# Reading a nanobody interface on Mll2222

The surface of the Mll2222 protein that this nanobody covers spans strands, helices and their connecting loops. The strands offer aromatic and aliphatic side chains interspersed with charged ones, and the helices add further nonpolar patches and charges.

Target sequence: MTINSSIRFRPAEPADAAAIRDIVRSAYGKWVPVIGREPLPMRADYGKAVAEHPFELAVADGRIVGMIETMLAGDHLWIENVCVAPQAQGKGIGRLLLERAEQKALEAGRAELRLLTNGAFEANVLLYKRHGYTINREEPFMGGMTVYMSKKLTR

Starting nanobody sequence: EVQLVESGGGLVQPGGSLRLSCAASGFTVSSYHMSWVRQAPGKGLEWIGRIMYDGDTFYNPSLKSLVTISRDNSKNTLYLQMNSLRAEDTATYYCATGDPYPGSPNFADYWGQGTTVTVSS

Structure prediction before any mutation:
Amino acid sequence: MTINSSIRFRPAEPADAAAIRDIVRSAYGKWVPVIGREPLPMRADYGKAVAEHPFELAVADGRIVGMIETMLAGDHLWIENVCVAPQAQGKGIGRLLLERAEQKALEAGRAELRLLTNGAFEANVLLYKRHGYTINREEPFMGGMTVYMSKKLTR
Amino acid sequence: EVQLVESGGGLVQPGGSLRLSCAASGFTVSSYHMSWVRQAPGKGLEWIGRIMYDGDTFYNPSLKSLVTISRDNSKNTLYLQMNSLRAEDTATYYCATGDPYPGSPNFADYWGQGTTVTVSS
Repeated sequence: MTINSSIRFRPAEPADAAAIRDIVRSAYGKWVPVIGREPLPMRADYGKAVAEHPFELAVADGRIVGMIETMLAGDHLWIENVCVAPQAQGKGIGRLLLERAEQKALEAGRAELRLLTNGAFEANVLLYKRHGYTINREEPFMGGMTVYMSKKLTR
Repeated sequence: EVQLVESGGGLVQPGGSLRLSCAASGFTVSSYHMSWVRQAPGKGLEWIGRIMYDGDTFYNPSLKSLVTISRDNSKNTLYLQMNSLRAEDTATYYCATGDPYPGSPNFADYWGQGTTVTVSS
């Protein structure tokens, strides 16, 4: 008998903090040699963060394989971080996490999501464009480009 | 060339108030998102809040009633106002900004030396 694997989504709980830290460190570790130090997400106190902000987790085969961190603003939901474990990348998990954030925005009475990303990484910009995000602002920043994007929800 | 210099830390009694400053050079603070983070002894970094290029602010919900982020564009300076300070607010406070990286839209890879706040009677 073949049992189909499925990806399930759930809110994070305080007990998930160590697993969230591990997935963040595994996803961002490749940047340490590039910038000469750990990026701030790798150093964060997830015990406090999980208690204070919404995190949605992607779970496959009993393992946390991705997460999305959001922050509620007065007229939109801000996407702070989308993180997929390296071994689970390329399987559409990031898209599903973005769709979860859209549902959370609607549940919270917000019709807009906002984020920023690095414009030099064309694949990230294209990913968000494919999911209905549009560019609102582009800013040169220290030799790079910060791209601010938003998506208005129709339902 | 990018520099962020925090100041205004020190010893303060419980219940007191303090305003931290972050003087920036090499870029214009009002054109970018700027964050405050802190690190208590032996703990990981705790995000305090952020002011966006358009002036929108986001705060850690557990600190929202205690802190206010503002900026003075004529001085190219970011501020963190802290009120009703408690012993658990003892930490080194940093301001930060930076480019996003692939896989995460919100990295900060420029930050200052920090300024230390000690809340003790």

The binder's CDR1 lies by target P140 and F141, and CDR2 meets target W78, E80 and Y148. CDR3 reaches from the target's strands to its helical residues Y28, W31 and L40, while the framework touches target R43, K48 and E52. Numbering is sequential along each chain, not by an antibody scheme.

Every structure and every effect on binding here is a computational prediction, not a measurement. Each variant is built on and compared with the template, meaning the best design so far.

## 1. S104->M

Gain, loss or no change from S104->M?

Result: A predicted loss. In the starting design, CDR3 residue S104 rests against target Y28 and hydrogen-bonds to it. Methionine removes the hydroxyl and needs more room, either of which could explain the loss. The variant cannot be placed reliably on the target, so its contacts are unknown. The template keeps serine.

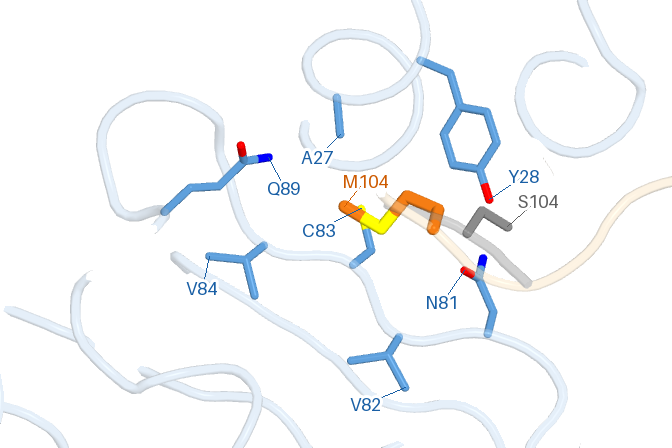
S104->M near target Y28, N81 and V82, with the old side chain in gray, the new one in orange and target residues in blue. Here and below, any dashes link polar atoms that lie close in one sampled model; only those that persist from model to model count as bonds in the text.

## 2. A108->M

What happens to binding in the A108->M variant?

Result: It is predicted to go down. A108, also in CDR3, sets its methyl group against target L40. Methionine is chemically compatible with leucine, so the difficulty may be its length, though the modelled complex is too uncertain to show a clash. Alanine stays.

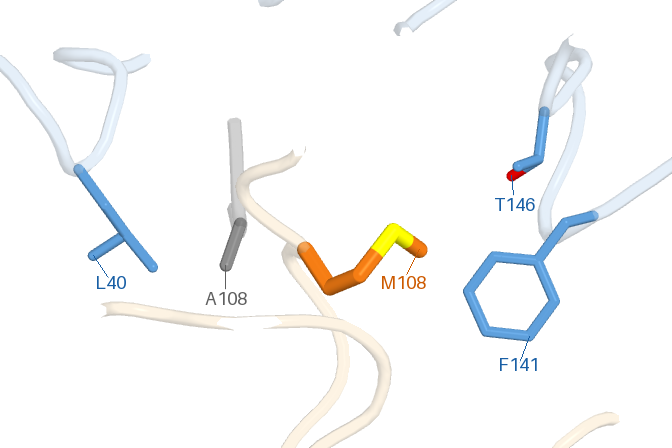
A108->M with target L40, F141 and T146.

## 3. N106->F

With N106->F, would the binder hold the target more firmly?

Result: No, less firmly, according to the prediction. N106 in CDR3 lies against target E80. A polar amide is a reasonable neighbour for a carboxylate, whereas a phenyl ring could shield the charge from water without offering a partner. That is an inference, since the ring has no dependable modelled position. The substitution is dropped.

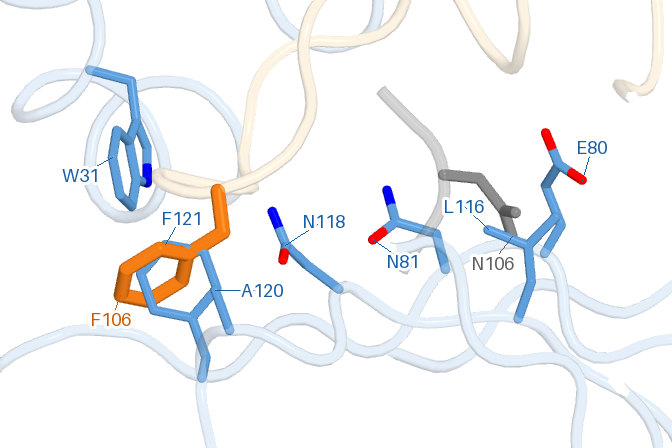
N106->F laid onto the earlier design's pose, with target W31, E80, L116 and F121.

## 4. H33->I

Weaker or stronger: the binder with H33->I?

Result: Weaker, as computed. H33 in CDR1 only grazes target L116, T146 and Y148, and no trustworthy arrangement emerges for the isoleucine variant. Such light contacts do not explain the loss. The template retains histidine.

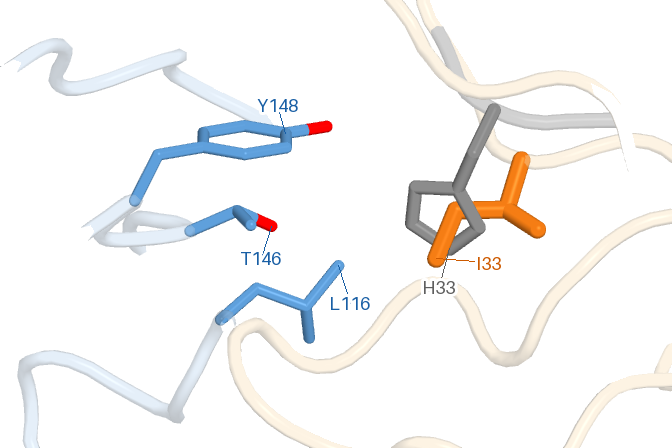
H33->I with target L116, T146 and Y148.

## 5. S104->M/N106->F

Does S104->M/N106->F weaken or strengthen binding to the target?

Result: It weakens predicted binding. The small polar CDR3 residues that meet target Y28 and E80 both become large and nonpolar, and the binder's placement becomes uncertain. Each substitution is unfavorable alone, and combining them brings no rescue. Neither is kept.

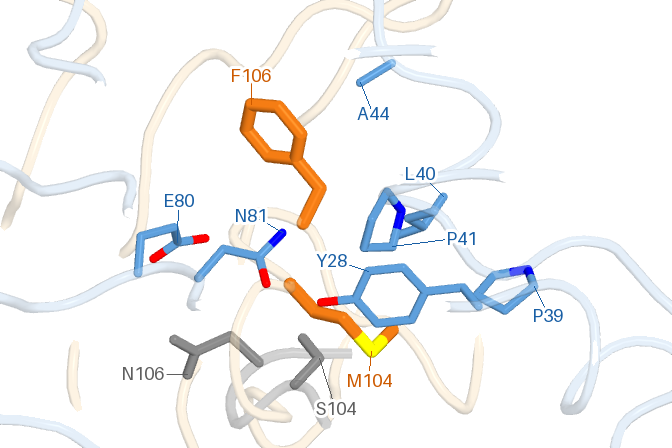
S104->M/N106->F laid onto the earlier design's pose, with target Y28, L40 and E80.

## 6. N106->F/A108->M

How does predicted affinity change with N106->F/A108->M?

Result: Predicted affinity falls. This pair enlarges the CDR3 side chains that touch target E80 and L40 in the template. Their new contacts cannot be read with confidence, but the outcome agrees with both single substitutions. The template is unchanged.

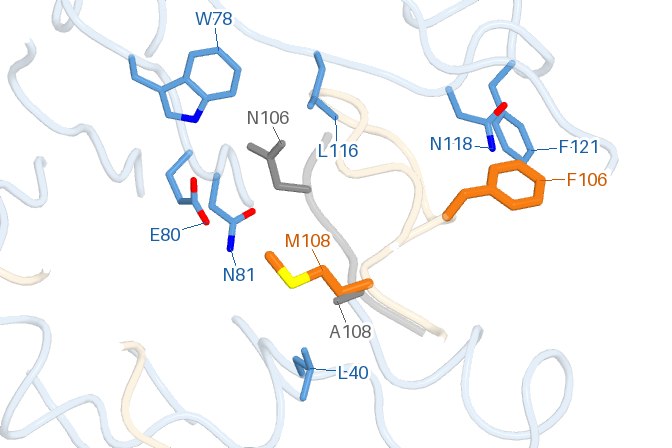
N106->F/A108->M laid onto the earlier design's pose, with target L40, E80 and L116.

## 7. N106->S

Is N106->S a gain, a loss or no change?

Result: A computed loss, with no reliable binding geometry. Serine is small and polar, so excess bulk cannot account for every loss at this position. Asparagine's particular reach and amide group may suit the space beside target E80, or may help shape CDR3. It remains in the template.

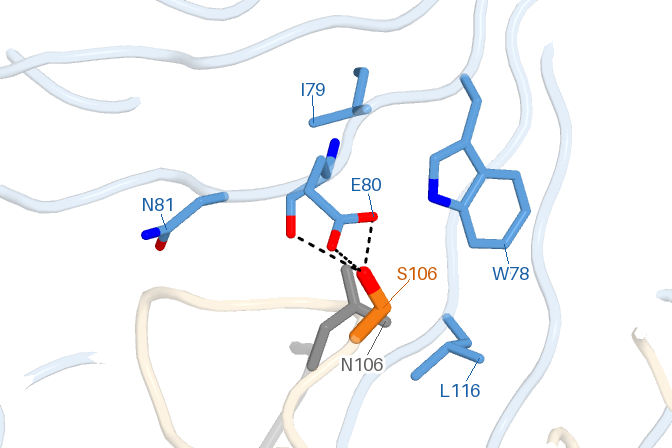
N106->S with target W78, E80 and L116.

## 8. M52->N

What becomes of binding in the M52->N variant?

Result: It is expected to drop. M52 in CDR2 nestles against the rings of target W78 and Y148. Asparagine is shorter and more polar, and probably covers this aromatic patch poorly, although its position is unresolved. The substitution is not carried forward.

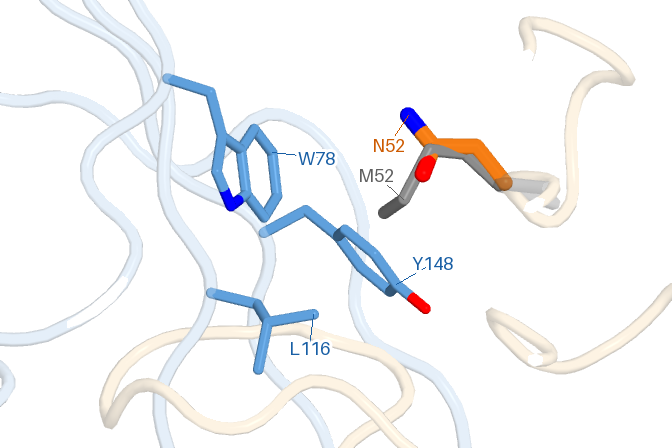
M52->N laid onto the earlier design's pose, with target W78, L116 and Y148.

## 9. G98->R/N106->Y

Would G98->R/N106->Y give the binder a firmer hold?

Result: No, the predicted hold is looser. In the template's CDR3, G98 just brushes target F141, while N106 meets target E80. Arginine adds length and charge where there is no side chain, and tyrosine replaces an amide with a large ring. Neither is tested alone and the variant has no convincing fit, so the blame cannot be assigned. The starting design remains the template.

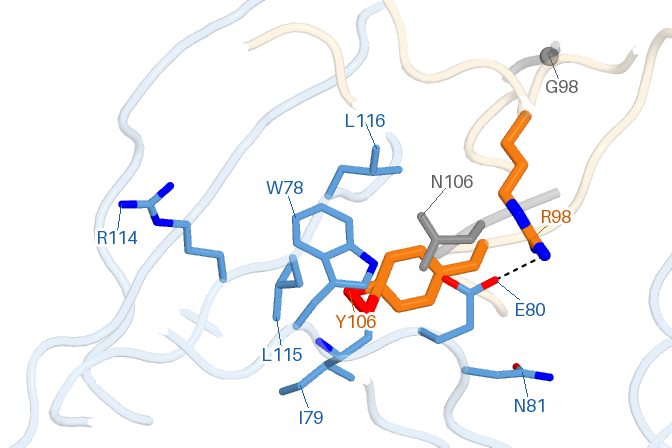
G98->R/N106->Y with target W78, E80, R114 and L116.

## 10. Y32->I/M52->F

Weaker or stronger: the binder with Y32->I/M52->F?

Result: Much stronger, by prediction. In CDR1, Y32 touches target F141 and hydrogen-bonds to the backbone of target P140. I32 gives up that bond, keeps the F141 contact and also meets target E139. In CDR2, F52 has the same target partners as methionine, W78 and Y148, but a flat, rigid ring may fit these aromatics better than a flexible chain.

In the framework, binder V2 gains contact with target F141, and binder W47 loses contact with target H53. Because the substitutions arrive together, neither can take the credit alone. Both enter the new template.

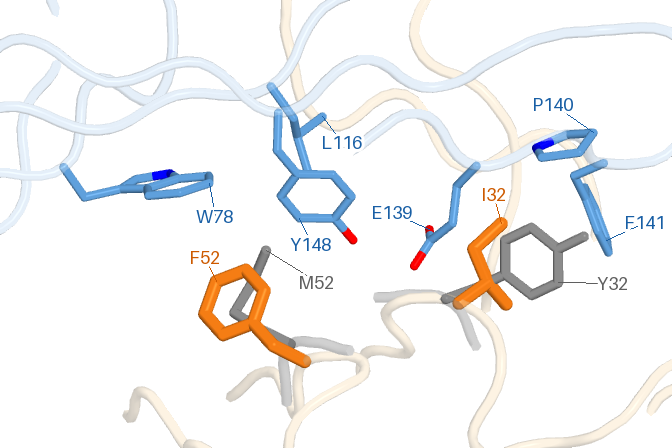
Y32->I/M52->F with target W78, E139, P140, F141 and Y148.

## 11. F58->L

Does F58->L weaken or strengthen binding?

Result: It strengthens modelled binding. In the template, CDR2 residue F58 spreads across target M71, L72, A73 and W78, whereas leucine in this variant rests only on W78. The narrower contact does not explain the gain, though a smaller nonpolar side chain might let its neighbours settle more comfortably. L58 joins the template.

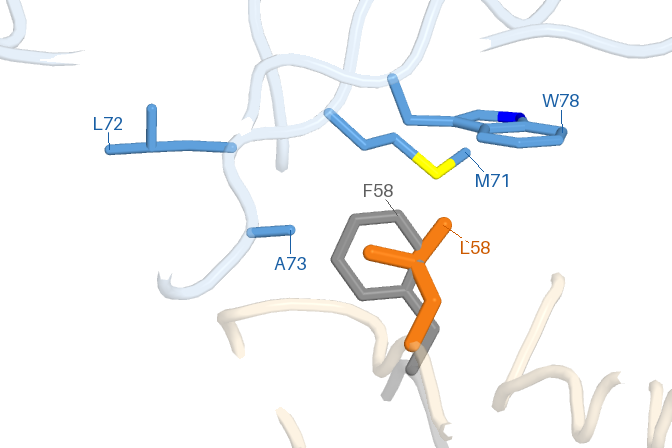
F58->L with target M71, L72, A73 and W78.

## 12. F52->G

What change in predicted affinity follows from F52->G?

Result: Predicted affinity falls sharply. Glycine removes the whole side chain that lies against target W78 and Y148, and the binder no longer has a well-defined place on the target. Together with the asparagine result, this suggests that position 52 needs nonpolar bulk. Glycine may also make CDR2 more flexible. F52 stays.

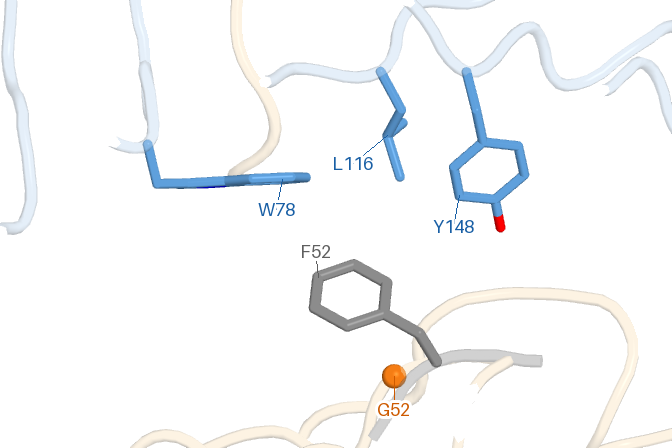
F52->G with target W78, L116 and Y148.

## 13. P105->L

Gain, loss or no change from P105->L?

Result: A loss is predicted. P105 in the template's CDR3 sits against target L116, but leucine finds no consistent partner on the target. Binder F107 also loses contact with target W31. Proline restricts the backbone, so it may hold a loop shape that leucine cannot, even though both are nonpolar. Proline is retained.

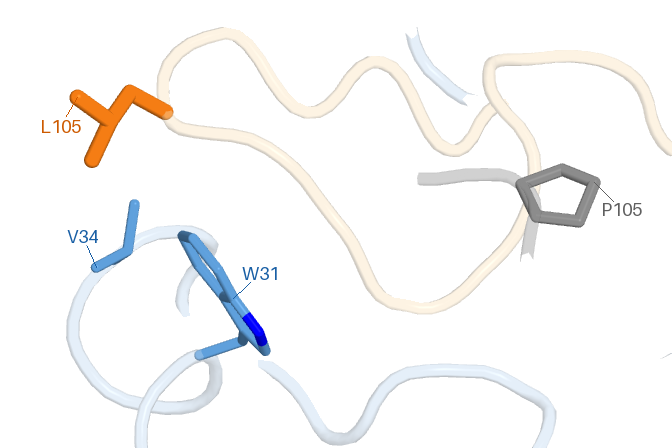
P105->L with target W31 and V34, the old binder laid onto the new pose.

## 14. I32->H

What happens to binding in the I32->H variant?

Result: It is predicted to go up. Histidine preserves this CDR1 position's contacts with target E139 and F141, reaches target T146 and forms a hydrogen bond to E139. Its ring offers both a flat face and a hydrogen-bond donor, which plausibly suits a site where an aromatic and an acid lie close together.

Binder D99 loses contact with target G144, as does binder F107 with target W31. The latter also happens with P105->L, so losing that contact need not lower predicted affinity. H32 is carried forward.

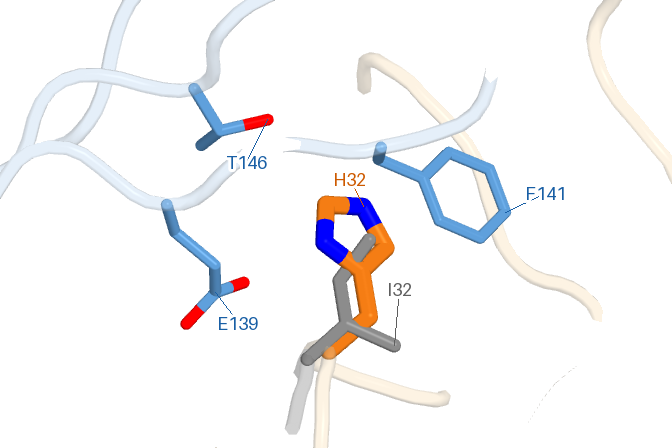
I32->H with target E139, F141 and T146.

## 15. Y53->N

With Y53->N, would the binder grip the target more firmly?

Result: No, the computed grip is far weaker. Y53 in CDR2 leans on target R137 and Y148, and its broad ring suits both arginine's flat charged group and another aromatic. Asparagine probably lacks the reach and area to replace it, though the variant's contacts are too uncertain to describe. Tyrosine stays.

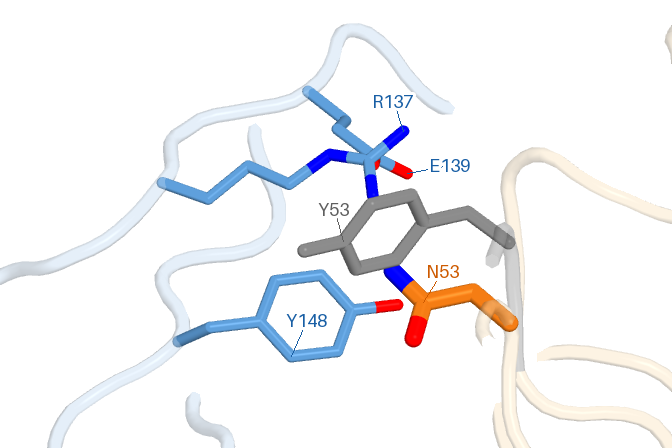
Y53->N with target R137, E139 and Y148.

## The resulting design

The best design is variant 14, which carries Y32->H/M52->F/F58->L relative to the start. It is predicted to bind far better than the starting nanobody, and its interface is modelled with confidence.

Final sequence: EVQLVESGGGLVQPGGSLRLSCAASGFTVSSHHMSWVRQAPGKGLEWIGRIFYDGDTLYNPSLKSLVTISRDNSKNTLYLQMNSLRAEDTATYYCATGDPYPGSPNFADYWGQGTTVTVSS

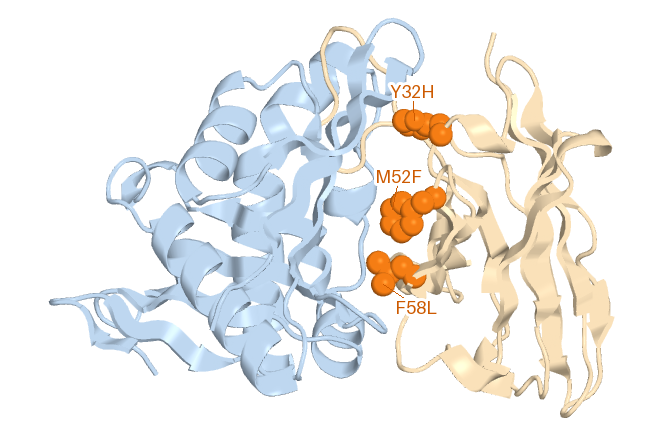
The whole final complex, with the target in pale blue, the binder in pale orange and the side chains that differ from the start as orange spheres.

## What this target wants from a binder

The predictions favor aromatic side chains in CDR2 against the target's strands: binder F52 on target W78 and Y148, and binder Y53 on target R137 and Y148. At binder position 58 they prefer leucine to phenylalanine, and in the final complex it touches target M71 as well as W78. In CDR1 they favor histidine at position 32, hydrogen-bonded to target E139, and at position 33, which in the final complex meets target L116 and bonds to E139 through its backbone.

Several untested positions also carry the modelled interface. Binder R50 forms a salt bridge with target E80, framework L45 makes backbone hydrogen bonds with target R43 and D45, and framework N60 bonds to target E52. In CDR3, P100 lies against target L116, and P102 against target Y28, W31 and F121.

The predictions argue most strongly against shrinking binder positions 52 and 53. They also favor keeping S104, P105, N106 and A108, even though these are not among the final complex's main contacts, which hints at a role in shaping CDR3. Larger nonpolar side chains are disfavored at all four, as is the smaller serine at position 106.